# Editing an antibody against a Bacillus cereus DNA-binding protein

The target was a sigma factor-like helix-turn-helix DNA-binding protein from Bacillus cereus, possibly a single domain of it.

Target sequence: MLSIDTGNEETEKILDQLKKKLTFKKEQLQQLVDLVSNFKNLEQQILKLKYIDGMTLEGIGTKLNYSTHYIKVKHAEIMRRIKFAERLKVRG

Starting antibody Fv, numbered sequentially along each chain: VH: EVKLEESGGGLVQPGGSMKLSCVASRFTFSEYPMNWVRQSPEKGLEWVAQIGNAGSNYATHYAESVKGRFTISRDDSKSSVYLQMNNLRAEDTGIYYCTGNQFRNWGQGTLVTVSA VL: DIVMTQAAPSVPVTPGESVSISCRSSKSLLGLFGITFLYWFLQRPGQSPQLLIYRASNRASGVPDRFSGSGSGTAFTLRISRVEAEDVGVYYCMQNFDDPATFGAGTKLELK

Predicted structure:
Amino acid sequence: MLSIDTGNEETEKILDQLKKKLTFKKEQLQQLVDLVSNFKNLEQQILKLKYIDGMTLEGIGTKLNYSTHYIKVKHAEIMRRIKFAERLKVRG
Amino acid sequence: EVKLEESGGGLVQPGGSMKLSCVASRFTFSEYPMNWVRQSPEKGLEWVAQIGNAGSNYATHYAESVKGRFTISRDDSKSSVYLQMNNLRAEDTGIYYCTGNQFRNWGQGTLVTVSA
Amino acid sequence: DIVMTQAAPSVPVTPGESVSISCRSSKSLLGLFGITFLYWFLQRPGQSPQLLIYRASNRASGVPDRFSGSGSGTAFTLRISRVEAEDVGVYYCMQNFDDPATFGAGTKLELK
Repeated sequence: MLSIDTGNEETEKILDQLKKKLTFKKEQLQQLVDLVSNFKNLEQQILKLKYIDGMTLEGIGTKLNYSTHYIKVKHAEIMRRIKFAERLKVRG
Repeated sequence: EVKLEESGGGLVQPGGSMKLSCVASRFTFSEYPMNWVRQSPEKGLEWVAQIGNAGSNYATHYAESVKGRFTISRDDSKSSVYLQMNNLRAEDTGIYYCTGNQFRNWGQGTLVTVSA
Repeated sequence: DIVMTQAAPSVPVTPGESVSISCRSSKSLLGLFGITFLYWFLQRPGQSPQLLIYRASNRASGVPDRFSGSGSGTAFTLRISRVEAEDVGVYYCMQNFDDPATFGAGTKLELK
């Protein structure tokens, strides 16, 4: 059972879409939830806008009023954190 | 669970420098971002700095009031996090806690007094 | 910065009574993935802060079930049923939604 507020079916749908886009397996949904619970507001927005809404990083920068460079740096940090967490799960 | 122990506090004059240390016991230290939080009677609890884990490439973040003067660092091989504090001011006086695991674990705190 | 407001600086209580402590944020703390980034801490006299409630309503390990958190958006409540002597101290709310993390000024729980 997810440890987040599941009274919002839109939230659960968003998480499932993110799982697929990031190539997490079905059984790894709770691992994704645990990981994203450490992401703050901006990081969650970047993930949703890029992988759910299909925006470019440049478009996200414009929408959120940040430079493209800053958004690219944050996105790279997010993806490194996701890959790091994935490696820990595979190992054990 | 992580057990945290701060050290390095004491009395220092304005403009001086001081380095705080925090040692964790338990194997999970390297998986968590680590924070320094300070407490004073005047400002209450105030977040100071954070350093991320290897997954974030050890990204650092600072409160605006300490940017350029404080440097957070960590050594995962020693299960330690540090706070180098330079150009100290009276308003930096307080008890400094290290905290991690999404604020689940706190040390006992170390007192920093900046006074002429 | 998000401002965290605890309007009551102190609340006197008789052992065995129930009490509620309020906290308000200047901005919604509800994230896009359904997480509300509101945390409650107790600082007992002479001790460091202790996490009681994370993400608005989840009790931390070892915290008795007489502590409960509720609320969403910008308004939050910590409820303590059947207050005991060891509950004396200062209760802080904190947001970790946006940088920098910020704390309320605290509400002191005092036994009469």

Every structure and binding outcome described here was computed, not measured.

## Light-chain CDR1 beside target Gln44

The first mutant, light-chain L32D, was predicted to bind far worse than the starting design. Leu32 had rested against target Gln45 and Lys48, with its backbone hydrogen-bonded to Gln44. Aspartate might seem a natural partner for that lysine, but the mutant could not be placed on the target with confidence. A short, charged side chain may have been too costly to strip of water there.

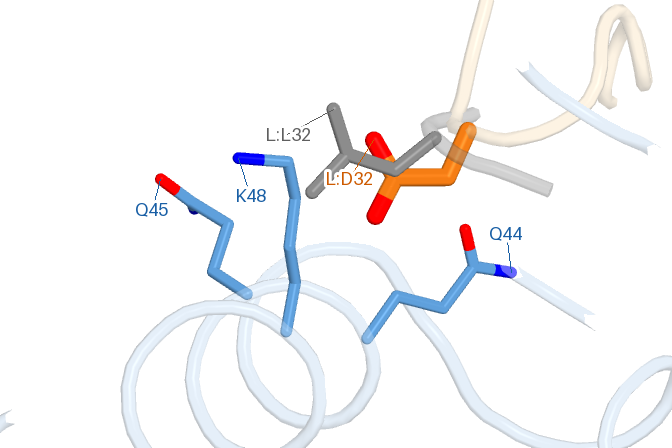
Light-chain L32D, laid onto the earlier design's pose, with the old side chain gray, the new one orange and target Gln44, Gln45 and Lys48 blue. These views use one predicted model apiece and draw its polar contacts as dashes; only those that persist from model to model count as bonds in the text.

Light-chain G31S left predicted binding essentially unchanged. Glycine had only grazed target Gln44, whereas serine hydrogen-bonded to it, and heavy-chain Ser56 gained a contact with target Glu77. However, light-chain Leu32 lost its backbone bond to Gln44, so the edit may simply have traded one bond for another.

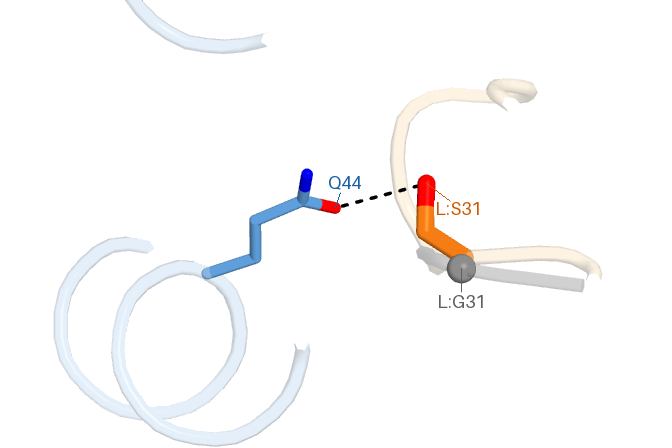
Light-chain G31S beside target Gln44.

## Heavy-chain CDR2 and the target's C-terminal helix

With heavy-chain S56D, computed binding stayed about level. Serine and aspartate both lay against target Arg81. Although their charges were opposite, aspartate and arginine formed no salt bridge, which may be why the edit added nothing.

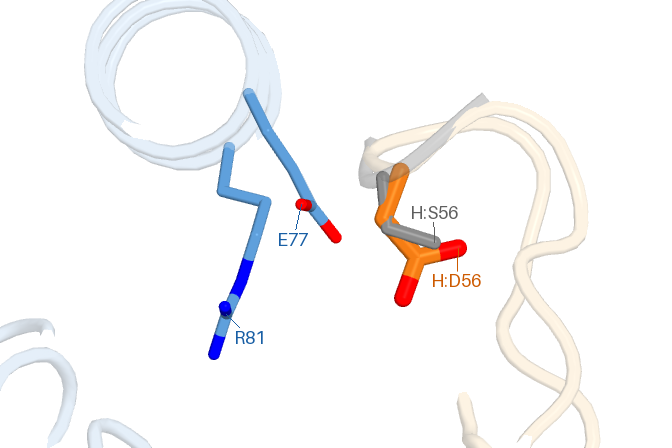
Heavy-chain S56D with target Glu77 and Arg81.

The heavy-chain A54F mutant was predicted to bind about as well as the incumbent, still the starting design. Phenylalanine met target Phe84, as alanine had, and heavy-chain Ser56 picked up target Glu77. Aromatic rings often pair favorably, but here a methyl group apparently served equally well.

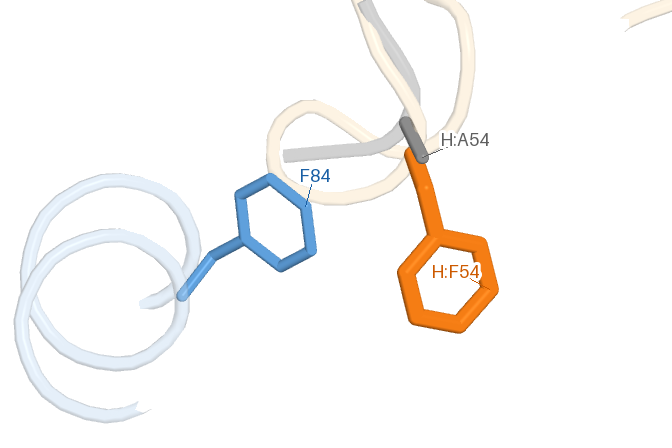
Heavy-chain A54F next to target Phe84.

## The CDR3 loops at target Asn38 and Asn41

Light-chain F97Q reduced predicted binding. Phe97 had leaned on target Asn41, and their backbones had shared a hydrogen bond. Glutamine offered the same backbone groups and an amide that could in principle pair with asparagine, yet no reliable bound arrangement emerged. The ring may have helped hold the loop in shape.

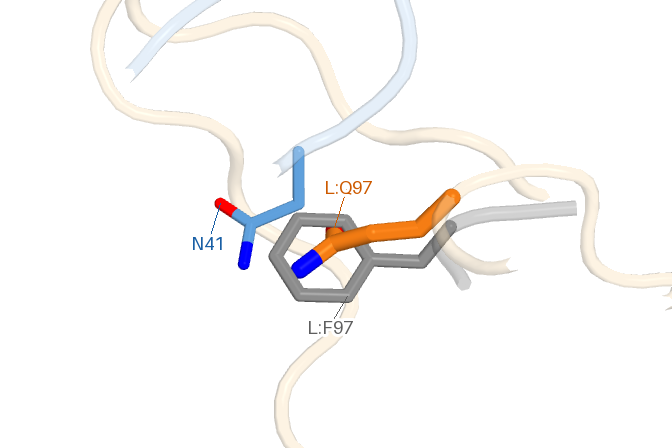
Light-chain F97Q with target Asn41.

Predicted binding was about the same after heavy-chain Q102H. Like glutamine, histidine touched target Asn38 and hydrogen-bonded to it. Both side chains can donate and accept hydrogen bonds, which probably made them interchangeable.

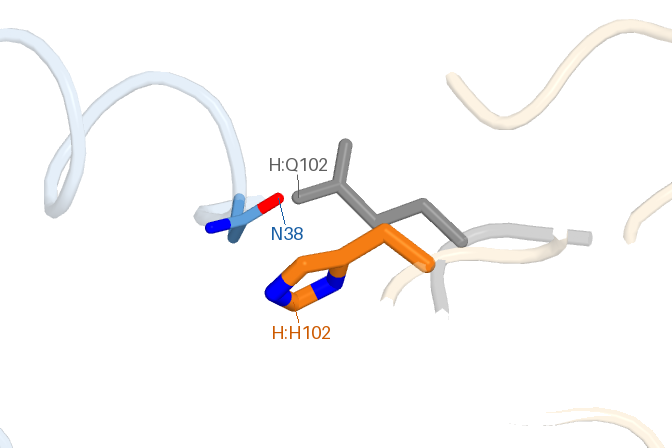
Heavy-chain Q102H beside target Asn38.

Computed binding went down with light-chain F97K. Where phenylalanine had engaged target Asn41, the lysine mutant's placement was too uncertain for contacts to be read. As with glutamine, a flexible polar chain seemed a poor substitute for a rigid ring.

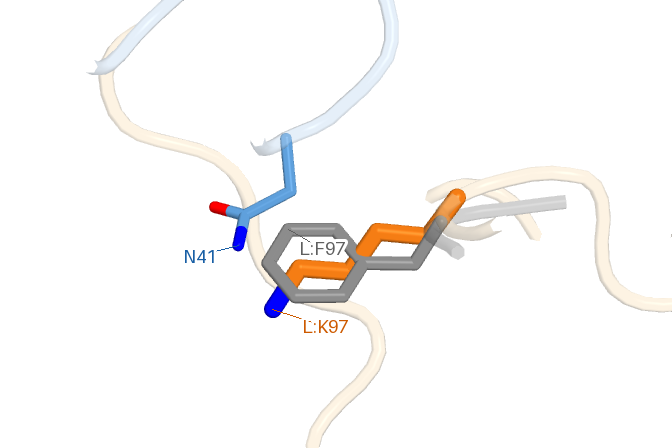
Light-chain F97K with target Asn41.

## Light-chain CDR1 across the target's helices

Light-chain F37L improved predicted binding, and this mutant became the incumbent. Phenylalanine had lain against target Ser37 and Gln44, while leucine met Asn38 instead. Light-chain Arg55 lost its hydrogen bond to target Ser37, and light-chain Asp99 lost its packing against target Lys40. These contacts do not readily explain the gain, though a smaller hydrophobic side chain may have let the loop settle more comfortably.

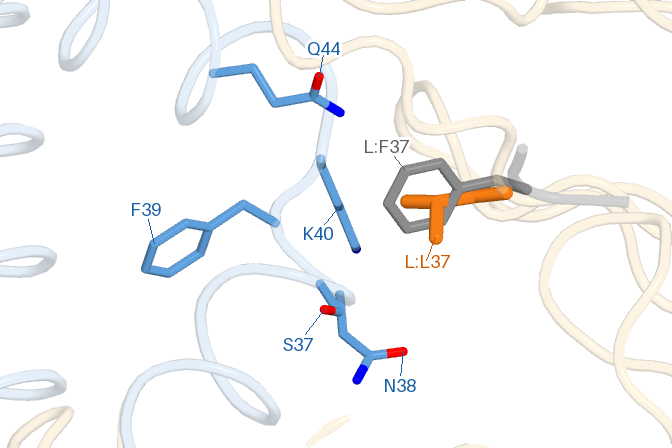
Light-chain F37L among target Ser37, Asn38, Phe39, Lys40 and Gln44.

When light-chain F33L was added, computed binding went up sharply. In the incumbent, Phe33 had contacted target Ile14, Val36, Gln44, Leu47 and Lys48, with backbone hydrogen bonds to Thr11 and Gln44. Leucine kept all of these except Val36 and added a backbone bond to target Asn8. Light-chain Ile35 took over from Leu32 in bonding through its backbone to target Gln44, and light-chain Asn96 lost its hydrogen bond to target Lys40.

Leucine probably fitted this largely hydrophobic patch while leaving the backbone better placed to reach the polar groups around it. The new incumbent carried light-chain F37L/F33L forward.

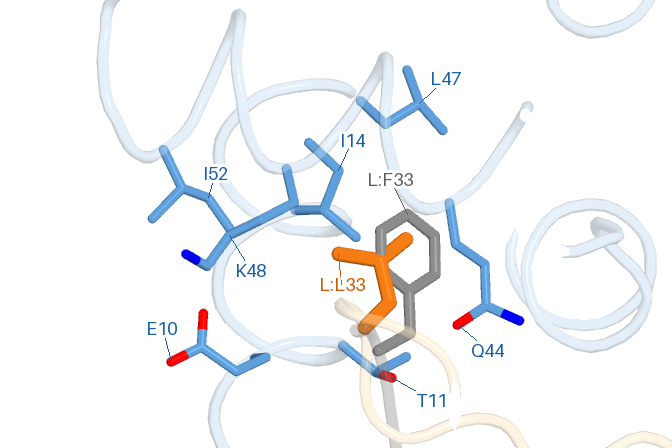
Light-chain F33L among target Glu10, Thr11, Ile14, Gln44, Leu47, Lys48 and Ile52.

Light-chain L32Y made no real difference to predicted binding. Tyrosine kept leucine's contacts with target Gln45, Lys48 and Leu49 and also reached Gln44. The site appeared to have room for a ring without rewarding it.

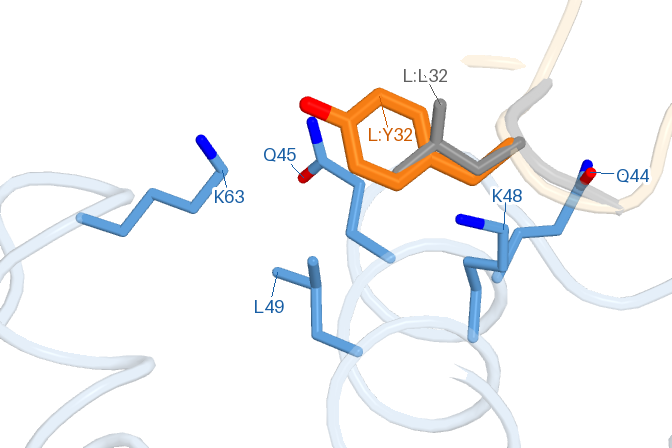
Light-chain L32Y with target Gln44, Gln45, Lys48, Leu49 and Lys63.

The light-chain L32M mutant was predicted to bind much like the incumbent. Methionine covered the same target residues as leucine, Gln45, Lys48 and Leu49, consistent with their similar size and nonpolar character.

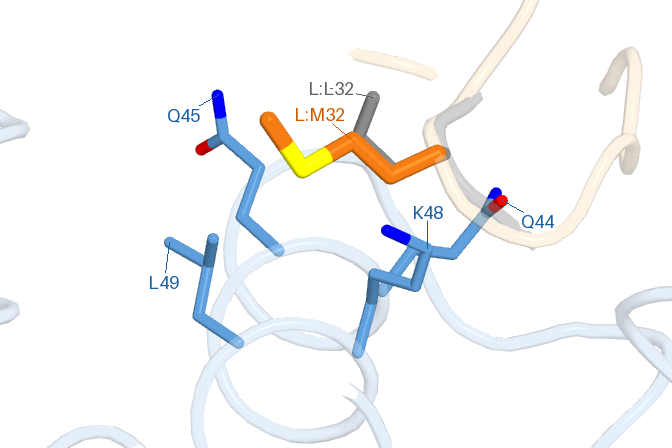
Light-chain L32M with target Gln44, Gln45, Lys48 and Leu49.

Light-chain L33V greatly reduced predicted binding. Valine retained target Ile14 and Gln44 and touched Leu18, but it lost leucine's contacts with Leu47 and Lys48 and its backbone bonds to Asn8 and Thr11. Light-chain Gly34 also let go of target Asn8. Hydrophobicity alone was apparently not enough: valine is shorter and branches closer to the backbone, which may have altered how the loop sat.

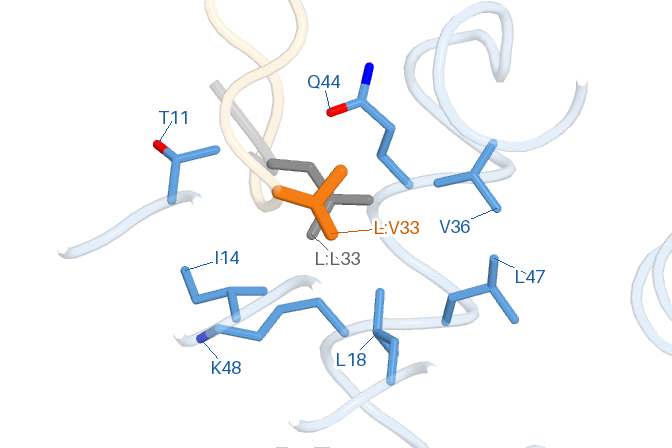
Light-chain L33V among target Thr11, Ile14, Leu18, Val36, Gln44, Leu47 and Lys48.

With light-chain G34S, computed binding went down. Glycine's backbone had hydrogen-bonded to target Asn8, whereas serine found no lasting partner and the antibody shifted on the target. Light-chain Leu32 left target Gln45 and Leu49 for Val36 and a backbone bond to Gln44, while heavy-chain Gln102 exchanged packing against target Asn38 for a hydrogen bond. Glycine permits backbone angles that other residues resist, and this turn may have depended on them.

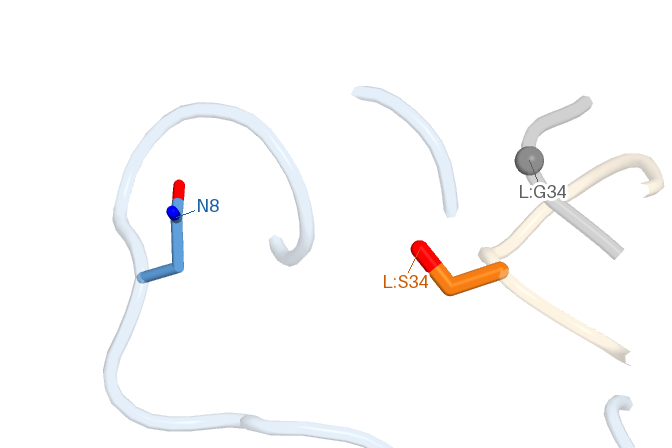
Light-chain G34S with target Asn8.

Predicted binding held roughly steady with light-chain L32A. Alanine gave up target Leu49 but kept Gln45 and Lys48, and it gained both packing and a backbone hydrogen bond with Gln44. Light-chain Asn96 also regained its bond to target Lys40. Either these gains offset the lost bulk, or leucine's side chain had contributed little.

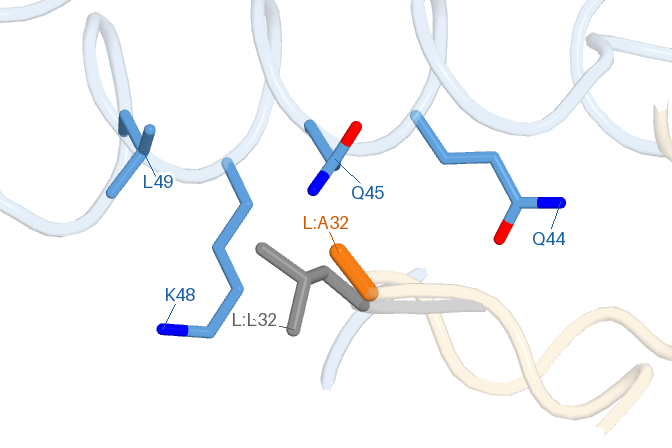
Light-chain L32A with target Gln44, Gln45, Lys48 and Leu49.

The light-chain L33T mutant was predicted to bind far worse. Threonine kept the backbone bonds to target Asn8 and Thr11 and still touched and hydrogen-bonded to Gln44, but it no longer reached Ile14, Leu47 or Lys48. Light-chain Gly34 and Ile35 lost their backbone bonds to the target as well.

New contacts from light-chain Ile35, Tyr39 and Asn96, to target Thr11, Asn38 and Lys40 respectively, did not compensate. This suggested that hydrogen bonds could not replace nonpolar packing at position 33.

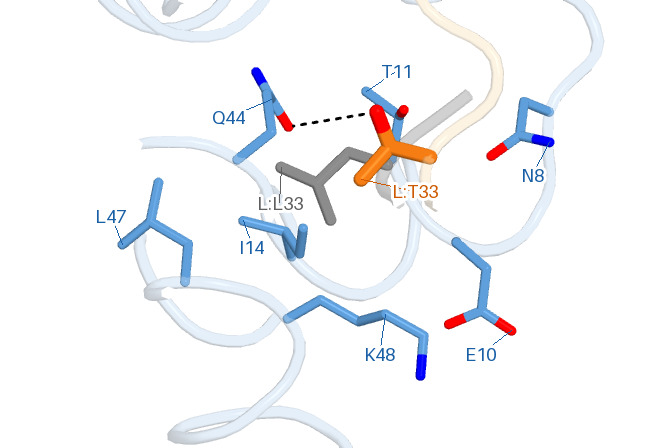
Light-chain L33T among target Asn8, Glu10, Thr11, Ile14, Gln44, Leu47 and Lys48.

## Light-chain CDR3 and neighboring CDR1

After light-chain N96E, predicted binding was effectively unchanged. Asparagine had only brushed target Lys40, and the longer glutamate lay against it without forming a salt bridge. Meanwhile, light-chain Gly34 lost its backbone bond to target Asn8, perhaps cancelling any benefit.

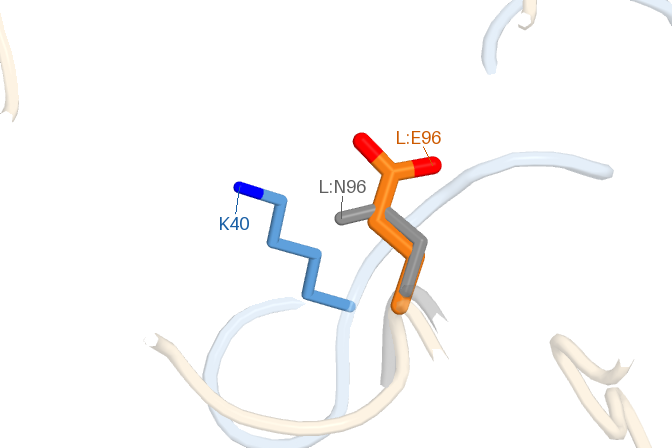
Light-chain N96E beside target Lys40.

Computed binding went down steeply with light-chain L33P. Leucine's packing and backbone bonds all disappeared, leaving proline in only faint contact with target Gln28 as the antibody moved. Light-chain Leu32 lost target Gln45 and Leu49, and light-chain Gly34 lost target Asn8. Proline lacks an amide hydrogen and restricts the backbone, both likely drawbacks in a loop that engaged the target through its main chain.

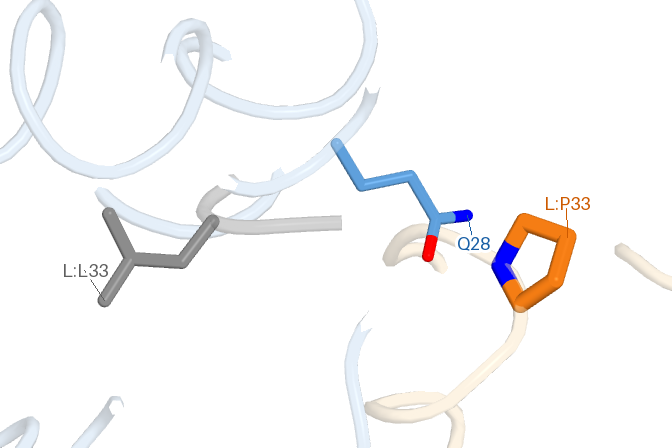
Light-chain L33P with target Gln28, the old binder laid onto the new pose.

Light-chain F97L reduced predicted binding. Leucine preserved both the packing and the backbone hydrogen bond with target Asn41, so the local contacts did not explain the drop. Farther away, light-chain Tyr39 gained a hydrogen bond to target Asn38, but backbone bonds were lost from light-chain Leu33 to target Asn8 and Thr11, and from light-chain Ile35 to target Gln44. Together with the glutamine and lysine mutants, this suggested that the ring helped position the light-chain loops.

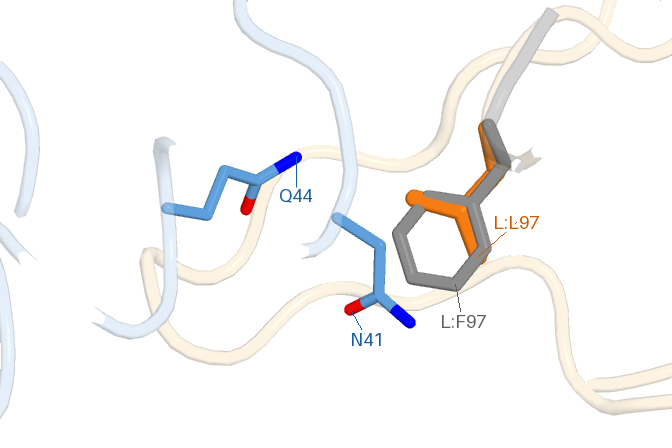
Light-chain F97L with target Asn41 and Gln44.

## The whole interface

The best design overall carried light-chain F33L/F37L and was predicted to bind far better than the starting antibody.

Final sequence: VH: EVKLEESGGGLVQPGGSMKLSCVASRFTFSEYPMNWVRQSPEKGLEWVAQIGNAGSNYATHYAESVKGRFTISRDDSKSSVYLQMNNLRAEDTGIYYCTGNQFRNWGQGTLVTVSA VL: DIVMTQAAPSVPVTPGESVSISCRSSKSLLGLLGITLLYWFLQRPGQSPQLLIYRASNRASGVPDRFSGSGSGTAFTLRISRVEAEDVGVYYCMQNFDDPATFGAGTKLELK

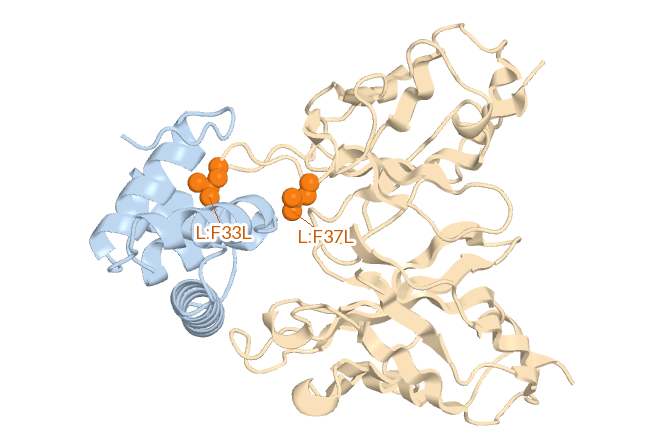
The whole final complex, with the target pale blue, the binder pale orange and the side chains that differ from the start as orange spheres.

The predictions favored an interface centered on light-chain CDR1. Position 33 did best with leucine, lying against target Ile14, Gln44, Leu47 and Lys48 while its backbone bonded to Asn8, Thr11 and Gln44. Elsewhere in the light chain, they preferred glycine to serine at 34, leucine to phenylalanine at 37, and phenylalanine to every replacement tried at 97, beside target Asn41.

Light-chain position 32 accepted uncharged side chains from alanine to tyrosine, and the edits at heavy-chain 54, 56 and 102 made little difference. Placing acids near target Arg81 or Lys40 brought no computed gain. The choices the predictions argued against were all in the light chain: aspartate at 32 (tried only in the starting design), a bulky ring, a short branched side chain or proline at 33, serine at 34, and loss of the ring at 97.